# Fitting a helical minibinder to a PatA-like domain

The binder covered a long stretch of a bacterial PatA-like N-terminal domain-containing protein, running from a group of strands, across several loops, to a helix.

Target sequence: MGQSISGQLQYLSLPDVVSLINQSSMNGSLQVTTEDGVKGTLIFVGGKLVHAVYGNIFGDEAANHIMTWTNGTFSFTPGDWDGDPTITLSVEKFILDHTLRQDEDIAEIGQSISGTHQIRLARDTSQPDGIVLEPVEWSFLSCIQDGVSIAQITSELEITTDEARRIVAKLTKLGFVKIVTE

The starting design was a 68-residue minibinder with two helices.

Starting sequence: MSEREKLKAKIEKQQKLLFKSYDELMKANEKVNSEDDSMESVQEEANAYQKYKKIKKELFDLMIELQQ

Predicted structure:
């Protein structure tokens, strides 16, 4: 029979809670809820972080987001985990400043995009593993070919211009595509 | 059937698998997000995510190959 631990982040920070779990070699789930009701889950095996989920974001990306939370409650429930790890980075790397202005960057990229532009598939450096692309985003990728503009893909998929811009900006930021300029 | 046509057919099959794995993942994700976040539910979600991730990587590799 394992022991539950619960508390509030303003009194015991997430790094401190994770350190306690690590030093005690605990197995289980750490569930975190912000004051706004946003939930995140961290899974530990032998005190090591092996999985994280936040909304529909998984693994390293989810852990990076959760570890920035400074308010709310946490609850640790003992349990066993048989799955493959989704975490590849150490806790120290989660502390790197990764949260800033990601939505602003996508919006700025989107504003520079014209429907007359073409795009091509790219295999950029390290694409994040933790991002789940939506079906419309995959459909967009499948329409990319030489001589086909963003406006043509937008029309074929019957999506709005604003939605197409957001898709292209996101795929560019994540390293799935590259905008072809003259 | 040409090599290019065979590749397009593979992509179509893989995309159907991707959409199916996405649906399975979203169902598991909704269960976890609806306050049924037991270790068992989180495990099911993680398994669905790993399946989606494999299918995603293979699909994108095929798309890159077709672009060549």
């Amino acid at each position: 029979m394992g022991q539950s631990i619960s508390g509030q982040l303003q009194y015991l920070s997430l790094p401190d809670v994770v350190s306690l779990i690590n030093q005690s070699s605990m197995n289980g789930s750490l569930q975190v809820t912000t004051e706004d009701g946003v939930k995140g889950t961290l899974i530990f095996v032998g005190g090591k972080l092996v999985h994280a989920v936040y909304g529909n974001i998984f693994g390293d990306e989810a852990a990076n987001h959760i570890m920035t939370w400074t308010n709310g409650t946490f609850s640790f429930t003992p349990g066993d985990w048989d799955g493959d790890p989704t975490i590849t980075l150490s806790v120290e790397k989660f502390i790197l400043d990764h949260t800033l202005r990601q939505d602003e960057d996508i919006a700025e990229i989107g504003q520079s995009i014209s429907g007359t532009h073409q795009i091509r598939l790219a295999r950029d450096t390290s694409q994040p593993d933790g991002i789940v692309l939506e079906p419309v985003e995959w459909s967009f990728l499948s329409c990319i070919q030489d001589g086909v503009s963003i406006a043509q893909i937008t029309s074929e998929l019957e999506i709005t211009t604003d939605e197409a811009r957001r898709i292209v900006a996101k795929l560019t930021k994540l390293g799935f595509v590259k905008i072809v300029t003259e | 059937m040409s090599e290019r046509e065979k590749l397009k057919a593979k992509i179509e099959k893989q995309q159907k698998l991707l959409f199916k794995s996405y649906d399975e993942l979203m169902k598991a994700n909704e269960k976890v997000n609806s306050e049924d976040d037991s270790m068992e539910s989180v495990q099911e979600e993680a398994n669905a995510y790993q399946k989606y991730k494999k299918i995603k990587k293979e699909l994108f590799d095929l798309m890159i190959e077709l672009q060549q």

All structures and binding outcomes here came from computation, and none was measured. Each design was compared with its parent, the best design up to that point.

## 1. F19->L, L25->D, N29->Q and Y49->F

In the binder's first helix, F19 lay against target P135, L25 against F58 and V132, and N29 against N56, with a hydrogen bond to the G55 backbone. Y49, in the second helix, touched target F58, T86 and V132 and bonded to the D129 backbone.

Think of this set as a large downgrade to predicted binding. It yielded no reliable pose and was dropped. Placing a charge against hydrophobic F58 and V132 was plausibly costly, as was removing a hydroxyl, but no substitution was tested alone.

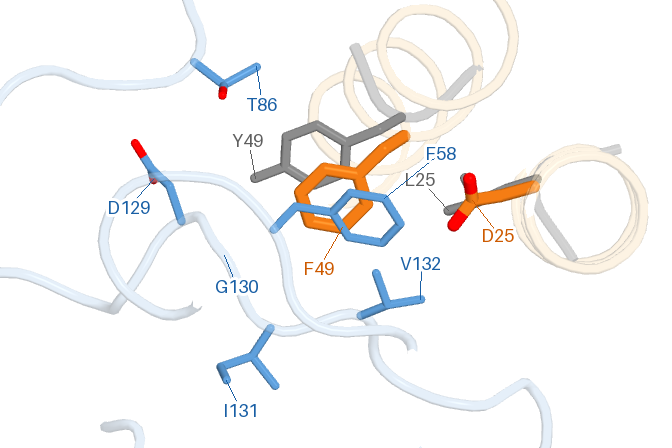
Y49->F and L25->D laid onto the parent's pose near target F58, T86 and V132, with old side chains gray, new ones orange and target residues blue. The close-ups each come from a single predicted structure, whose polar contacts are dashed; the description keeps to bonds found in a majority of the models.

## 2. A9->I, Q50->L and I64->L

Binder A9, in the first helix, had no consistent target contact. In the second, Q50 hydrogen-bonded to the backbone of target P85, and I64 rested on L121 and A122.

With these substitutions installed, the binder was predicted to be superior, and it became the parent. I9 stayed off the interface, L50 met target D84 and T86, and L64 met L121 and R123, bonding to the latter through its backbone. Binder N33 and D37 gained hydrogen bonds, while D61 lost its salt bridge to target R123. Leucine's packing and helix preference may have helped, though the credit belonged to the set.

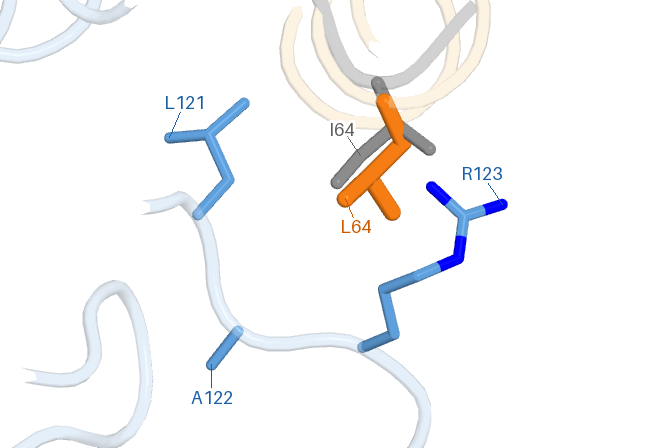
I64->L beside target L121, A122 and R123.

## 3. L18->V and Q68->D

Binder L18 touched W138 on the target's helix, while the terminal Q68 had no regular partner.

The predicted consequence for complex formation was a gain, and both were kept. V18 still reached W138, and D68 formed a salt bridge with target R123. That charge pairing was a likely contributor, although its effect was not isolated.

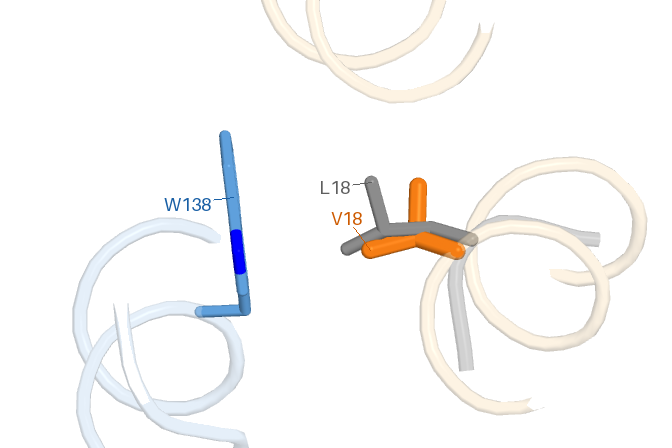
L18->V beside target W138.

## 4. F19->Y and Q43->D

Binder F19 sat on target P135. Q43, in the second helix, lay against target W81 and hydrogen-bonded to D82.

In the computational screen, this pair was predicted to weaken binding greatly, and it was discarded. No dependable pose emerged. Aspartate may have been repelled by the acidic loop carrying target D80 and D82, or the added hydroxyl may have suited the proline contact poorly.

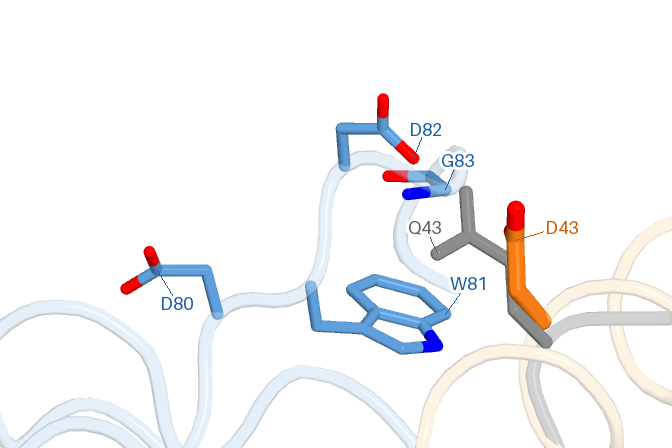
Q43->D beside target D80, W81, D82 and G83.

## 5. V42->I

Binder V42, in the second helix, touched I43 on a target strand.

The V42->I variant was expected to bind about as well as the parent, which stayed. Isoleucine touched the same residue, while binder E45 lost contact with target V53. An extra carbon on the same beta-branched shape apparently added little.

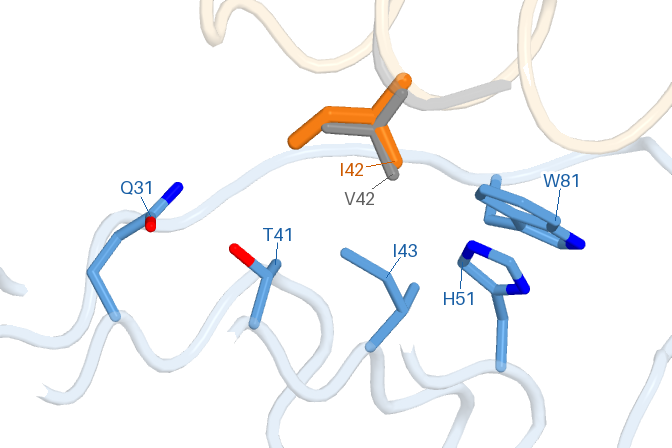
V42->I near target T41, I43 and H51.

## 6. V42->L

The same binder valine, resting on target I43, was next replaced by leucine.

This variant was predicted to bind more strongly than the parent and replaced it. L42 lay against target T41 instead. Leucine branches farther from the backbone than valine or isoleucine and favors helices, so shape or helix stability probably mattered more than size.

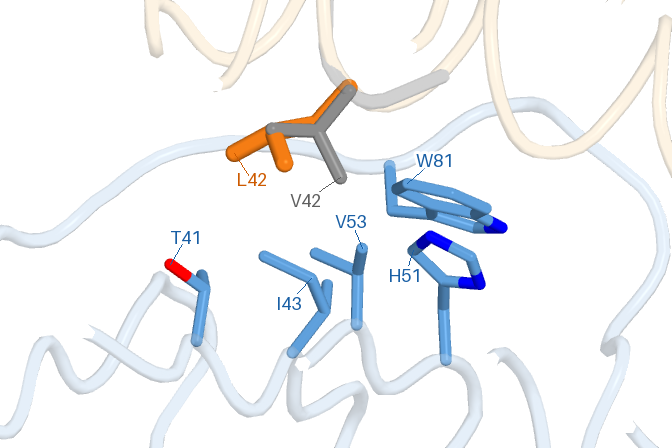
V42->L near target T41, I43 and V53.

## 7. K56->A

Binder K56, in the second helix, leaned on target W138.

Think of K56->A as neutral for predicted binding; the parent was retained. Alanine still touched W138, and binder F60 now reached that ring too. The lysine's length and charge seemed dispensable.

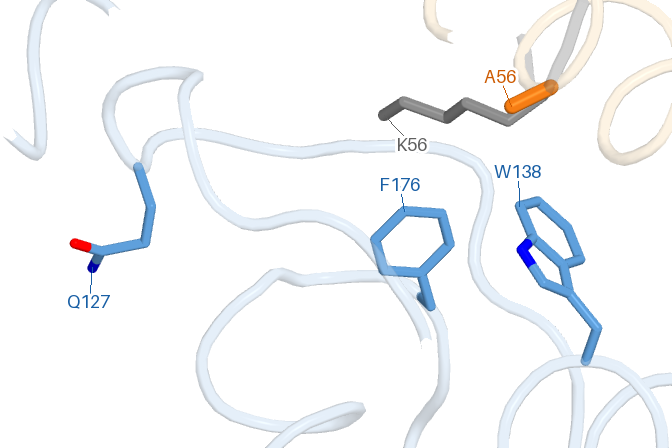
K56->A near target Q127, W138 and F176.

## 8. R4->Y and Y52->I

Binder R4, near the N-terminus, had no lasting target contact. Y52, in the second helix, lay on target V132 and hydrogen-bonded to W138 and the L133 backbone.

With both installed, the binder was predicted to be inferior, and neither was kept. Y4 found no partner, while I52 retained V132 but made neither hydrogen bond. Those missing bonds were the likelier cause, though the pair left this uncertain.

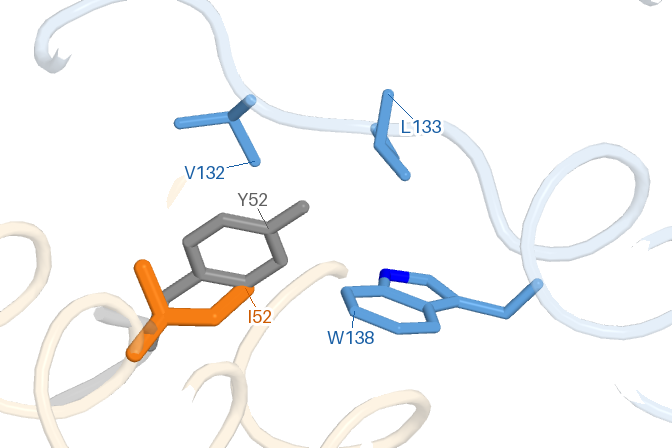
Y52->I beside target V132, L133 and W138.

## 9. N33->Q, K56->A, L59->F and M63->L

Binder N33, in the first helix, hydrogen-bonded to the backbone of target G55. Along the second, K56 and L59 touched target W138, and M63 touched L141 and S142.

The computed effect on binding was a gain, and all four were carried forward. Q33 only grazed target V53 and G55, while A56, F59 and L63 kept their predecessors' partners. Phenylalanine may have fitted the tryptophan better, perhaps in room left by the lysine. K56->A alone had been neutral, so the gain presumably needed at least one of the others.

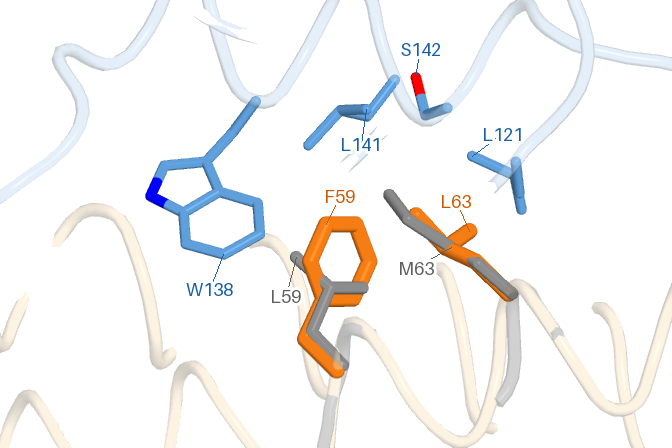
M63->L and L59->F near target W138, L141 and S142.

## 10. F60->A and L64->M

Late in the binder's second helix, F60 contacted target L141 and F176. L64 lay on L121 and R123, with a backbone hydrogen bond to R123.

The screen predicted much weaker binding, so the parent stood. A60 touched only W138, whereas M64 kept both packing partners and added A122. Removing a large ring from a hydrophobic patch probably explained the loss, though methionine could have contributed.

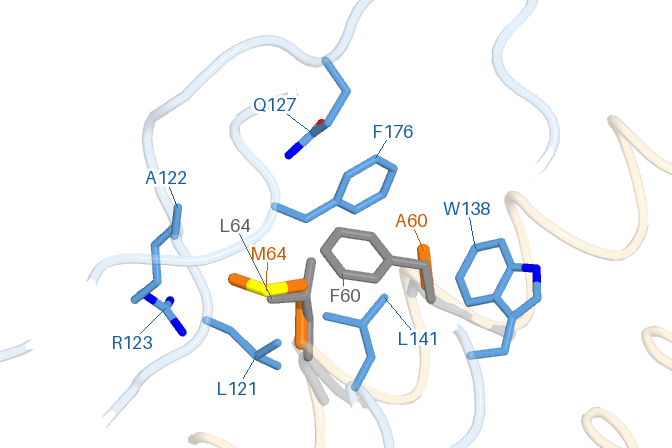
L64->M and F60->A near target L121, R123, L141 and F176.

## 11. I55->A

Binder I55 sat in the second helix without a persistent target contact.

The I55->A variant was modelled as binding about equally well and was not adopted. Alanine also stayed clear of the target, consistent with a position that contributed little to the interface.

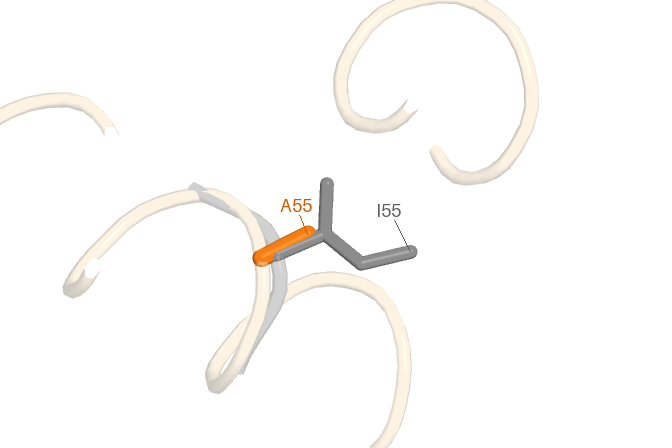
I55->A, with no target residue close enough to draw.

## 12. V18->W, Q33->N, L42->H and Y52->F

Binder V18 touched target W138, Q33 brushed V53 and G55, and L42 met T41. Y52 lay against V132 and W138, hydrogen-bonding to W138 and the L133 backbone.

Predicted binding fell far below the parent's, and the set was dropped. W18 added target P135, N33 regained the G55 bond, and H42 added I43, but F52 kept only V132. The missing tyrosine hydroxyl was a plausible cause, alongside the bulk at 18 and the polar ring at 42.

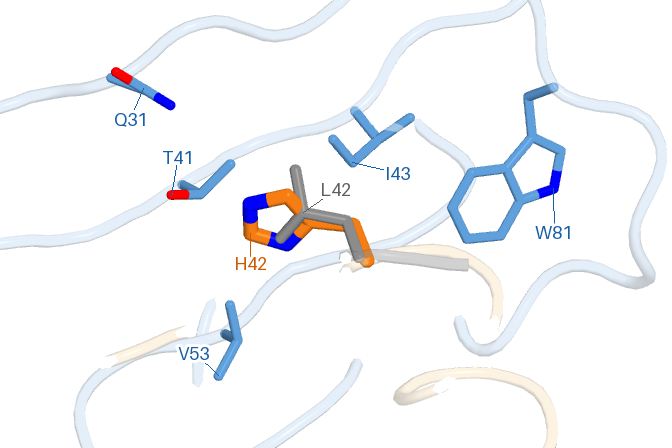
L42->H near target T41, I43 and W81.

## 13. Q33->T, Y49->H and F60->Y

Binder Q33 skimmed target V53 and G55, and F60 touched L141 and F176. Y49 contacted F58, T86, G130 and V132, hydrogen-bonding to D129 and the G130 backbone.

Think of this trio as a steep downgrade to predicted binding; it was not kept. T33 just reached G55, and H49 retained only F58 and G130, without hydrogen bonds. Y60 gained contacts, including bonds to the backbones of target A122 and F176. Histidine may have been too short to replace tyrosine, or Y60's hydroxyl may have been costly to bury.

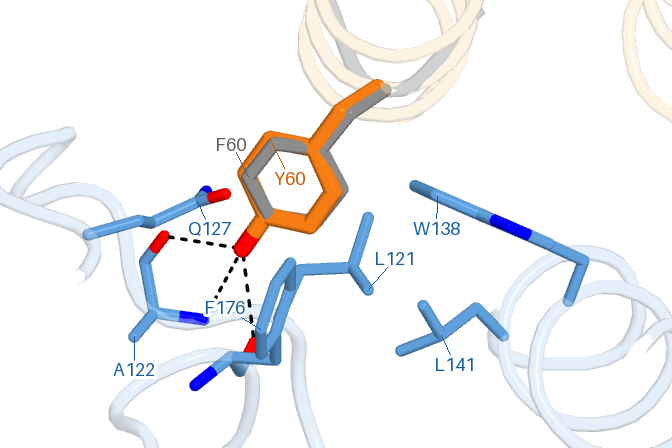
F60->Y near target A122, W138, L141 and F176.

## 14. E40->K and Q43->G

Early in the binder's second helix, E40 had no stable target contact. Q43 touched target W81 and G83 and bonded to the D82 backbone.

With these installed, the binder was predicted to be equivalent, and the parent remained. K40 made no steady contact, G43 scarcely reached W81 and G83, and binder N47 gained a bond to the backbone of target D84. Glutamine thus appeared replaceable here, suggesting that design 4 suffered from the added charge or from F19->Y.

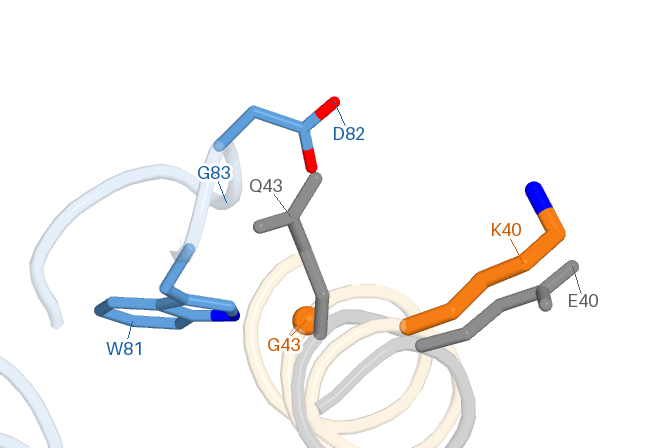
Q43->G and E40->K near target W81, D82 and G83.

## 15. Y52->V

Binder Y52 rested on target V132 and W138, with hydrogen bonds to W138 and the L133 backbone.

The predicted consequence was a large loss of binding, and the substitution was discarded. V52 touched only V132, and binder Y49 also lost its bonds to target D129 and G130. This single substitution suggested that Y52 both anchored the binder and helped position the neighboring contacts.

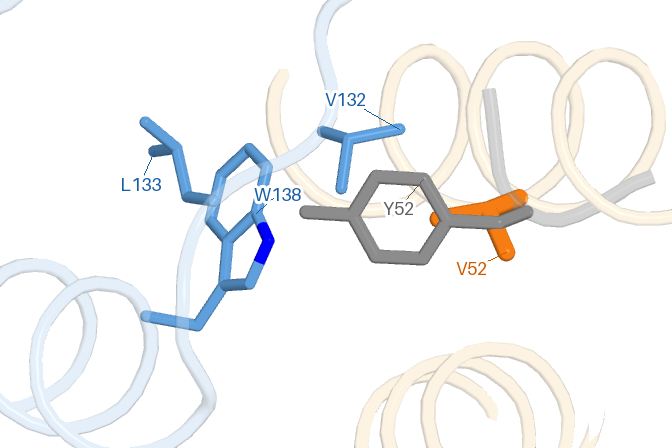
Y52->V beside target V132, L133 and W138.

## What the target wants from a binder

Design 9 was the best overall, with a confidently modelled interface and far better predicted binding than the start. It carried A9->I, L18->V, N33->Q, V42->L, Q50->L, K56->A, L59->F, M63->L, I64->L and Q68->D.

Final sequence: MSEREKLKIKIEKQQKLVFKSYDELMKANEKVQSEDDSMESLQEEANAYLKYKKIAKEFFDLLLELQD

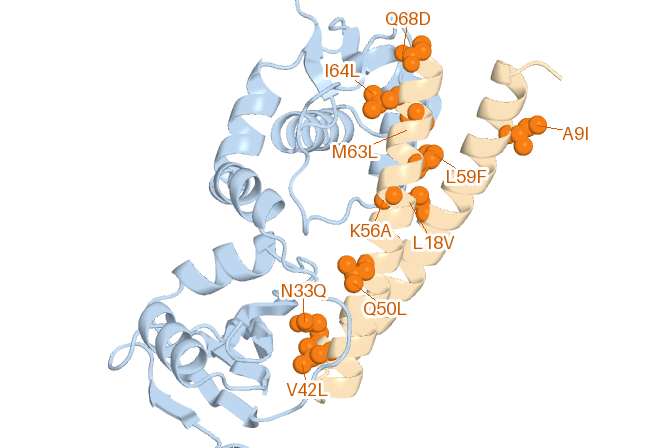
The final complex, with the target pale blue, the binder pale orange and side chains that differ from the start as orange spheres.

The predictions most clearly favored tyrosine at binder position 52, whose ring and hydroxyl engaged target V132, L133 and W138, and leucine at 42, against target T41. Evidence from combined substitutions also favored keeping Y49 for its packing and hydrogen bonds, F60 against target L141 and F176, and F19 and L25 on their nonpolar partners.

The favored combinations put leucines at binder positions 50, 63 and 64, V18 and F59 against target W138, and an acidic residue at 68 beside target R123. Binder positions 55 and 56 tolerated alanine. Binder M39 and Y22 made broad contacts but were never varied.

The predictions argued against replacing Y52 and, less directly, against shrinking Y49 or F60 or placing aspartate at binder positions 25 or 43.